A nanobody against an archaeal MoaD family protein

A loop phenylalanine, directly preceded by a pair of arginines, was the most distinctive residue of this site on an archaeal MoaD family protein. All structures and binding outcomes described here were predicted by computation, not measured.

Target sequence: MVSIRFSSALNNITRTRSTSIDLGDTTVKSLFDRLTTEYGEEFERRLLHDGEVRRFVNVYVNGEDIRHLSGLATEITDADEISILPAVSGG

Starting nanobody: QWQLVESGGGLVQAGGSLRLSCTASGFTVSTTDMGWYRQTAGNEREWVAFIYDFGGTEYADSVKGRFTISRDNAKNTVYLQMNSLKPEDTAVYYCAAASPSRPGISWGQGTPVTVSS

Predicted complex (target, then binder):
Amino acid sequence: MVSIRFSSALNNITRTRSTSIDLGDTTVKSLFDRLTTEYGEEFERRLLHDGEVRRFVNVYVNGEDIRHLSGLATEITDADEISILPAVSGG
Amino acid sequence: QWQLVESGGGLVQAGGSLRLSCTASGFTVSTTDMGWYRQTAGNEREWVAFIYDFGGTEYADSVKGRFTISRDNAKNTVYLQMNSLKPEDTAVYYCAAASPSRPGISWGQGTPVTVSS
Repeated sequence: MVSIRFSSALNNITRTRSTSIDLGDTTVKSLFDRLTTEYGEEFERRLLHDGEVRRFVNVYVNGEDIRHLSGLATEITDADEISILPAVSGG
Repeated sequence: QWQLVESGGGLVQAGGSLRLSCTASGFTVSTTDMGWYRQTAGNEREWVAFIYDFGGTEYADSVKGRFTISRDNAKNTVYLQMNSLKPEDTAVYYCAAASPSRPGISWGQGTPVTVSS
């Protein structure tokens, strides 16, 4: 199962700091589509701006920023840990 | 052309308060993700607080409960109300914006804050 941690801005929608989802091998984009189905369109609105991750939001796969990988097309597996956190360093 | 102009920094004793202001020109604050970062010598800029275009806010753990980010859309201005200041809050504070027409984060020139013990 993929493990996901949420920023505090998302906690108000998810009612949890973290969750696990069984999706098999997939992409970050497909994961976000599933989370939007689970938590509603307000979840996607808080994460994305015009189809892209907001500049003050970072998405990490096993500690690596997806902007340094393949962005929303980054492949993920059941063993991966996803973090959706504020952009802690400028730049 | 776009600008971010910070003001309100200065010297204050521990336990005191300051309000920082960041006035934007060339884009609209209410439709732009905005925030504050701070930097001490020899370190990276670290986030302090964000306010998203939809109105949601986030705070670094070190400032949660003491700092409040807000905005005044009529003045195109974002504020950082800093209460219960500690010497470790001493830094240069930077206004930050997620410019919709540029990648990355746009920065102001910074406003220094010194908290004496």

Numbering runs sequentially along each chain and follows no antibody scheme. In the starting model, target Phe56 was surrounded by binder residues including Tyr37, Phe50, Ala96, Ala98 and Ile105. Binder Asp33 and Asp53 formed salt bridges with target Arg54, while the nanobody framework met the target's C-terminal tail. Each variant was made from, and compared with, the best design so far, called the incumbent.

1. Changing Arg102 to Trp in the binder's CDR3 left predicted binding essentially unchanged, and the incumbent was retained. The arginine had made a backbone hydrogen bond with target Arg55, whereas the tryptophan found no lasting partner. Binder Tyr52 also lost contact with target Phe56. Neither interaction appeared essential in this setting.

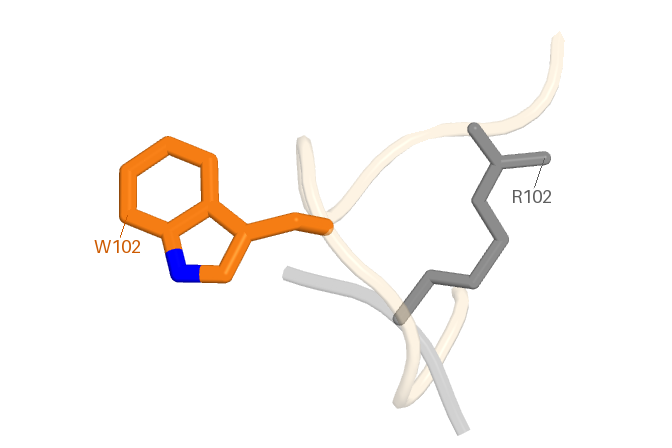
Arg102 to Trp, with the old binder laid onto the new pose, the old side chain gray and the new one orange; target residues, otherwise blue, are too distant to be drawn. Each close-up shows one of several predicted models, with close polar atoms joined by dashes; some don't hold up in repeat predictions, and the text doesn't count them.

2. Phe54 to Tyr in CDR2, together with Pro100 to Val in CDR3, came out ahead in the prediction, and both were carried forward. Like the phenylalanine, the tyrosine lay against target Arg45, Arg46 and Arg54. The proline had made no persistent contact, but the valine reached target His49 and Glu52 and formed a backbone hydrogen bond with target Arg55. Replacing proline frees a backbone amide and relaxes a constraint on the loop, which may have helped, although neither substitution was tested alone.

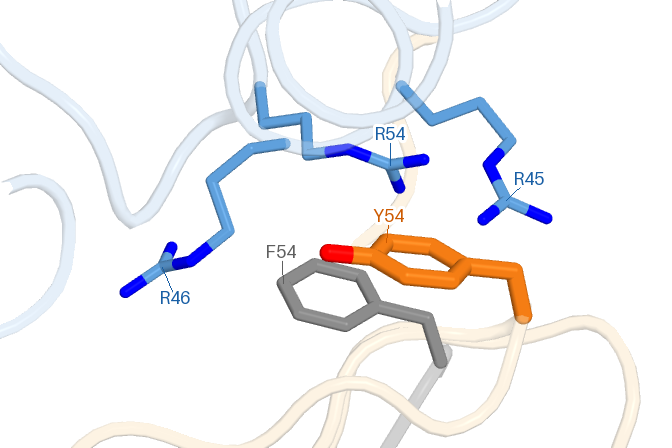
Phe54 to Tyr, with target Arg45, Arg46 and Arg54.

3. With Tyr54 to Gln and Glu58 to Asp, both in CDR2, the variant scored below the incumbent and was dropped. Glutamine only grazed target Arg46 and Arg54, where the ring had offered a broad face for arginine packing. The aspartate kept the glutamate's contact with target Ala9 and salt bridge with target Arg46, but lost its hydrogen bond to target Ser7. This comparison alone could not assign the cost to either change.

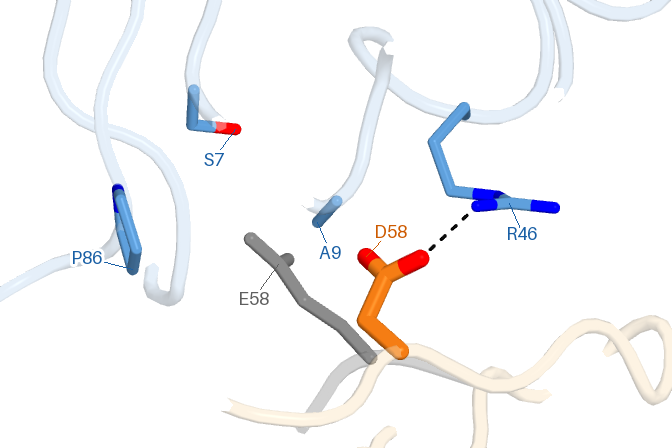
Glu58 to Asp, with target Ser7, Ala9, Arg46 and Pro86.

4. The CDR2 substitutions Phe50 to Arg and Thr57 to Asp reduced predicted binding and were not kept. The arginine still touched target Phe56, although binder Tyr52 no longer did. The aspartate merely brushed target Arg46, from a position that had lacked a stable contact. Trading an aromatic ring for a positive charge beside target Phe56 was a plausible cost, and gains that included a hydrogen bond from binder Tyr54 to target Arg46 did not rescue the pair.

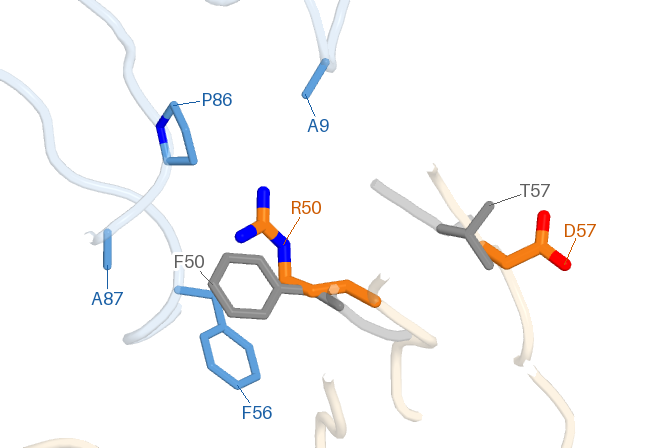
Phe50 to Arg and Thr57 to Asp, with target Ala9, Phe56, Pro86 and Ala87.

5. On its own, Glu58 to Asp was predicted to stabilize the complex, and this variant became the incumbent. The shorter acid gave up the hydrogen bond to target Ser7, stayed against target Ala9, and added packing to its salt bridge with target Arg46. Binder Tyr54 gained hydrogen bonds to target Glu42 and Arg46, while binder Tyr52 lost its bond to that arginine. The rearranged network apparently suited this helix better, which pointed to the glutamine as the liability in variant 3.

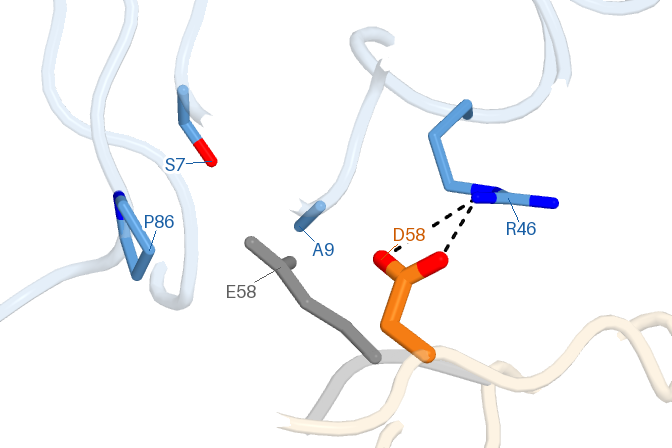
Glu58 to Asp, shown beside target Ser7, Ala9, Arg46 and Pro86.

6. Ala97 to Ser in CDR3 came out behind in the prediction and was set aside. Both residues had only marginal contact with target Phe56. Framework contacts shifted along the target's tail, including a gained backbone hydrogen bond between binder Trp47 and target Val88, but these changes did not explain the decline.

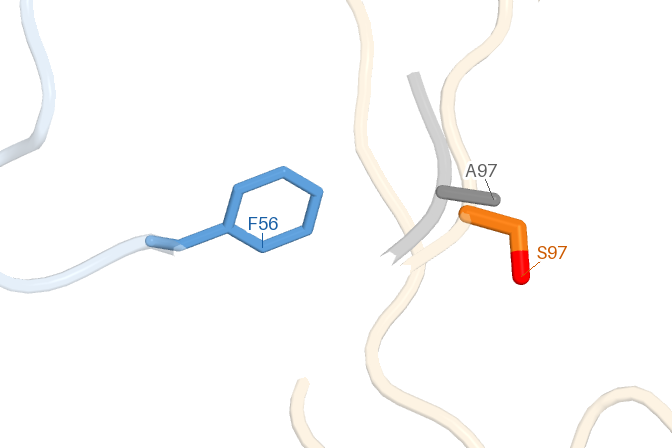
Ala97 to Ser, with target Phe56.

7. Combining Tyr54 to Arg in CDR2 with Arg102 to Tyr in CDR3 was predicted to be severely damaging, so the incumbent stood. Binder position 54 lost its hydrogen bonds to target Glu42 and Arg46, along with its packing, and now placed a positive charge near target Arg45. Position 102 kept its backbone bond with target Arg55 and had earlier tolerated tryptophan. Repulsion and lost ring contacts at position 54 were therefore the likelier cause.

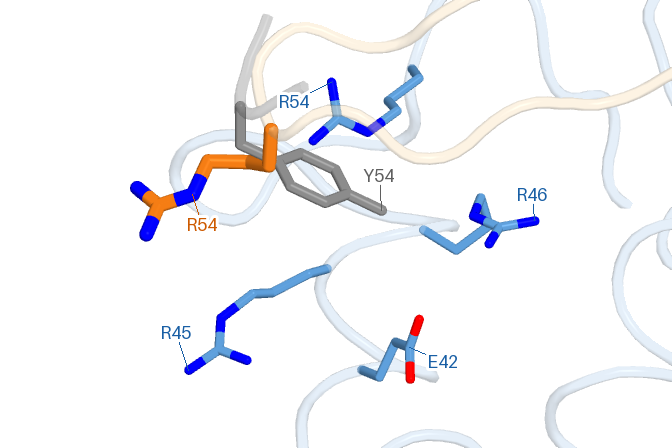
Tyr54 to Arg, with target Glu42, Arg45, Arg46 and Arg54.

8. The variant carrying Asp58 to Thr in CDR2 and Ala98 to Asp in CDR3 scored far below the incumbent and was discarded. It could not be placed reliably on the target, so only the old contacts offered clues. Threonine removed the charge that had paired with target Arg46, and aspartate put a carboxylate, which is costly to bury, where a methyl group had fitted against target Arg55 and Phe56. Either could have disrupted the interface.

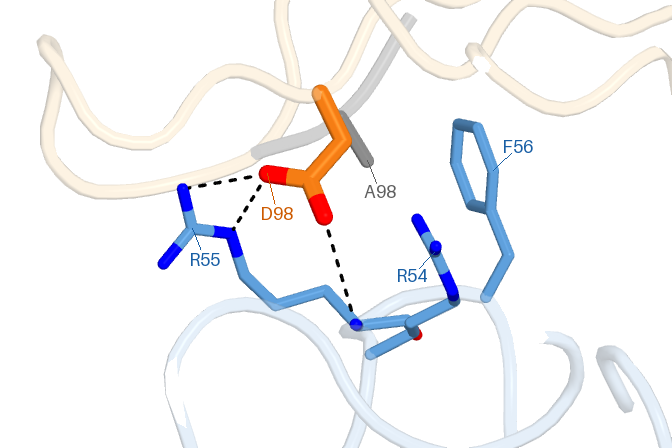
Ala98 to Asp, with target Arg54, Arg55 and Phe56.

9. Ser99 to Gly in CDR3 was predicted to destabilize the complex and was not adopted. The position only skimmed target Arg55 before and after. However, neighbouring Val100 lost contact with target His49, binder Phe50 left target Pro86, and binder Tyr54 lost its hydrogen bond to target Glu42. Glycine's flexibility may have loosened a loop that positioned other residues.

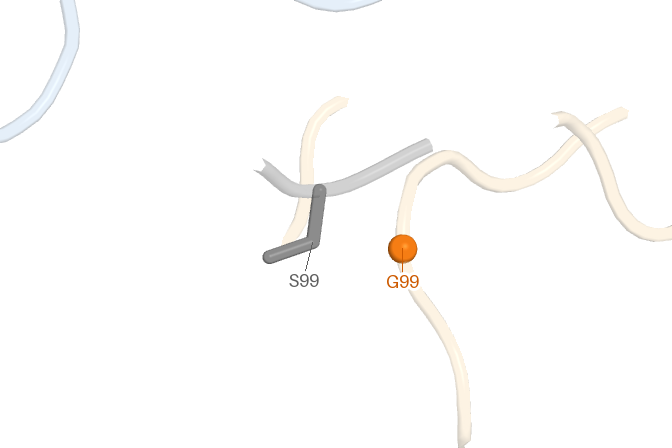
Ser99 to Gly, with no target residue near enough to be drawn.

10. After Asp33 to Glu in CDR1 and Pro103 to Glu in CDR3, predicted binding was reduced, and neither was kept. Glu33 preserved the salt bridge with target Arg54 and added hydrogen bonds to the backbone of target Arg55 and Phe56, while position 103 stayed peripheral. Elsewhere, binder Phe50 lost contact with target Pro86, and binder Tyr54 lost its bond to target Arg46. The longer acid may have shifted the fit, or removing proline may have slackened CDR3.

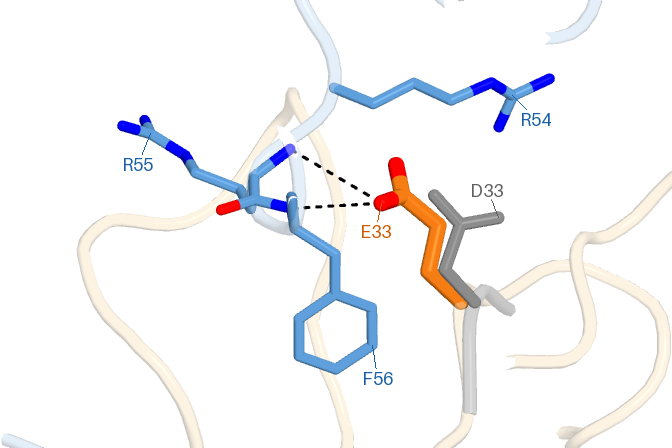
Asp33 to Glu, with target Arg54, Arg55 and Phe56.

11. The single CDR2 substitution Asp53 to Arg came out far behind in the prediction and was rejected. The aspartate had formed a hydrogen bond with target His49 and a salt bridge with target Arg54; with arginine, no dependable binding geometry emerged. A bulky positive side chain probably turned attraction into repulsion at this basic patch.

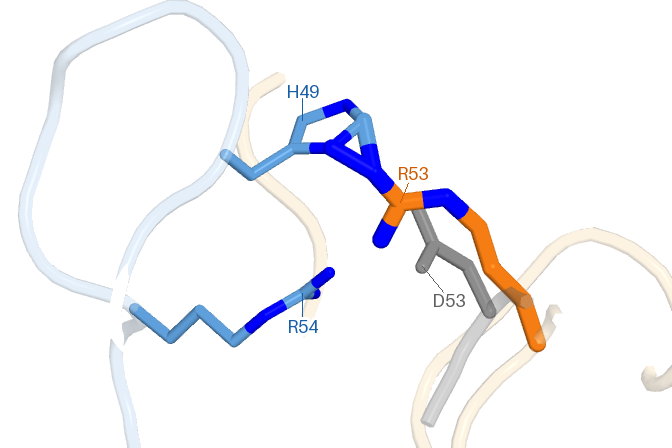
Asp53 to Arg, with target His49 and Arg54.

12. Asp53 to Ser in CDR2, paired with Pro103 to Tyr in CDR3, greatly reduced predicted binding, leaving the incumbent in place. Serine made a hydrogen bond to target Arg54, but the salt bridge and the bond to target His49 were gone. The tyrosine, like the proline, scarcely reached target Arg55, and binder Val100 lost its backbone bond there. Taken with variant 11, this suggested a need for negative charge at position 53, although losing the proline may also have contributed.

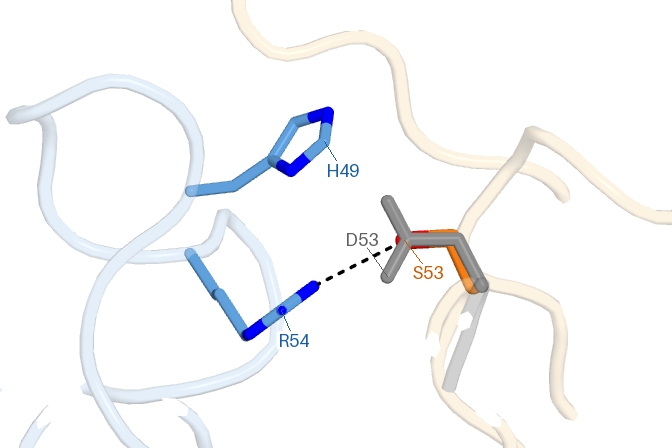
Asp53 to Ser, with target His49 and Arg54.

13. Gly56 to Pro in CDR2 and Gly104 to Ala in CDR3 together improved predicted binding, and both entered the incumbent. The proline rested against target Arg46, where glycine had made no consistent contact, while position 104 remained at the fringe of target Arg55. Binder framework residue Asp61 gained a salt bridge with target Arg17. Both substitutions restrict backbone motion, so stiffer loops may have complemented the new contacts, but their effects were not separated.

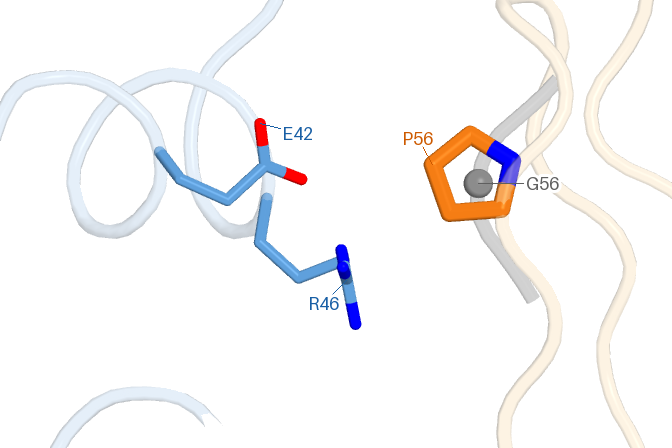
Gly56 to Pro, with target Glu42 and Arg46.

14. Pro56 to Trp in CDR2 scored below the incumbent, and the proline stayed. Despite its size, tryptophan made only glancing contact with target Glu42 and Arg46. A hydrogen bond to that arginine also passed from binder Tyr54 to Tyr52, reversing the exchange in variant 5. A compact, rigid residue seemed to fit better here than a large aromatic one.

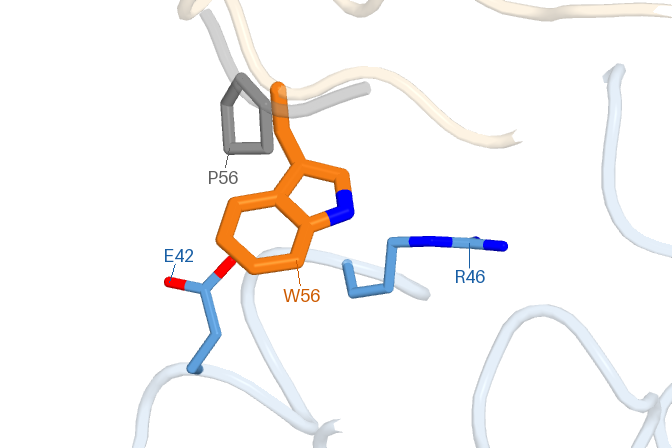
Pro56 to Trp, with target Glu42 and Arg46.

15. Tyr54 to Asn in CDR2 with Ile105 to Lys in CDR3 was predicted to destabilize the complex greatly, and the pair was dropped. The modelled placement was too uncertain to define new contacts. Asparagine lacked the ring and reach that had engaged target Glu42, Arg45, Arg46 and Arg54, while lysine put a charge where isoleucine had covered target Phe56. Both were plausible causes.

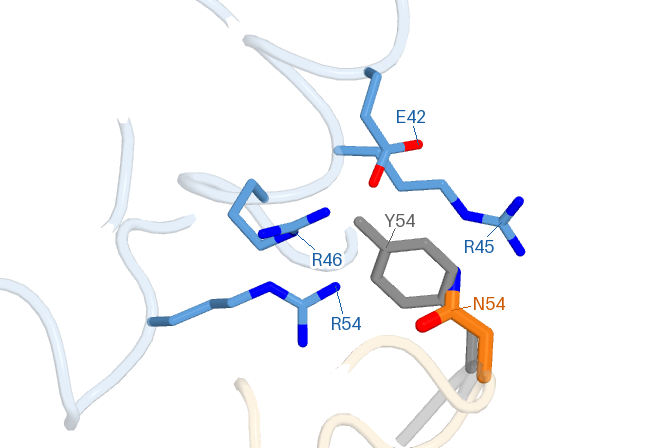
Tyr54 to Asn, with the variant laid onto the earlier design's pose beside target Glu42, Arg45, Arg46 and Arg54.

16. With Phe50 to Leu and Asp58 to Tyr in CDR2, the variant came out far behind in the prediction and was not retained. Leucine kept contact with target Phe56 but not Pro86. The tyrosine lay against target Arg46 without the former salt bridge or contact with target Ala9, and binder Tyr54 lost a hydrogen bond to that arginine. Packing may have been a poor replacement for charge pairing, though the leucine could have shared responsibility.

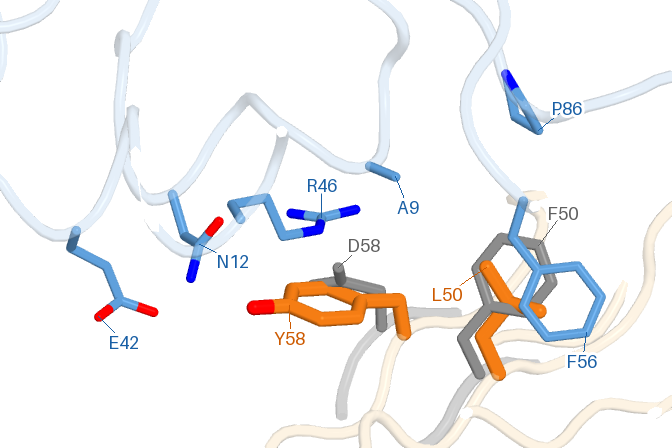
Asp58 to Tyr and Phe50 to Leu, with target Ala9, Asn12, Glu42, Arg46, Phe56 and Pro86.

The best design overall was variant 13, which scored far above the starting nanobody in the prediction. It carried Phe54 to Tyr, Gly56 to Pro, Glu58 to Asp, Pro100 to Val and Gly104 to Ala, and its interface was modelled with confidence.

Final sequence: QWQLVESGGGLVQAGGSLRLSCTASGFTVSTTDMGWYRQTAGNEREWVAFIYDYGPTDYADSVKGRFTISRDNAKNTVYLQMNSLKPEDTAVYYCAAASVSRPAISWGQGTPVTVSS

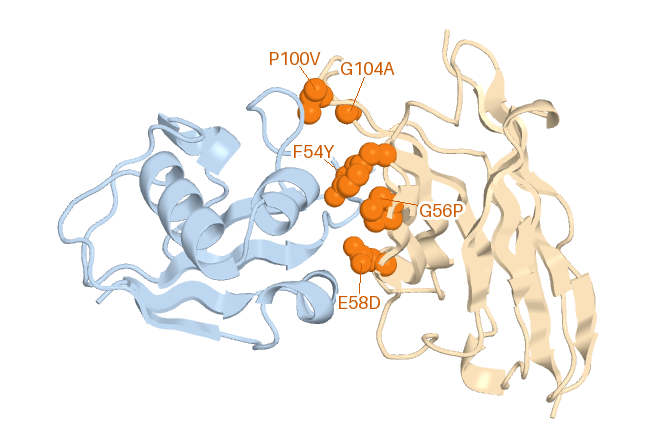
The whole final complex, with the target pale blue, the binder pale orange and side chains that differ from the start as orange spheres.

The predictions favored a binder that enclosed target Phe56 in largely nonpolar side chains and met the nearby arginines with acids. Binder Tyr37, Phe50, Ala96, Ala98 and Ile105 formed the enclosure, Val100 lay against target His49 and Glu52, and the framework held the target's tail. Binder Asp33 and Asp53 paired with target Arg54, and binder Asp58, preferred over glutamate, paired with target Arg46. Along that arginine's helix, the favored design placed an aromatic ring capable of hydrogen bonding at binder position 54 and a compact proline at 56.

The predictions disfavored arginine at binder position 53, tryptophan at 56, serine at 97 and glycine at 99. Paired substitutions also argued, less directly, against removing the ring at 54, losing the acids at 53 or 58, or introducing charge at 50, 98 or 105 beside target Phe56.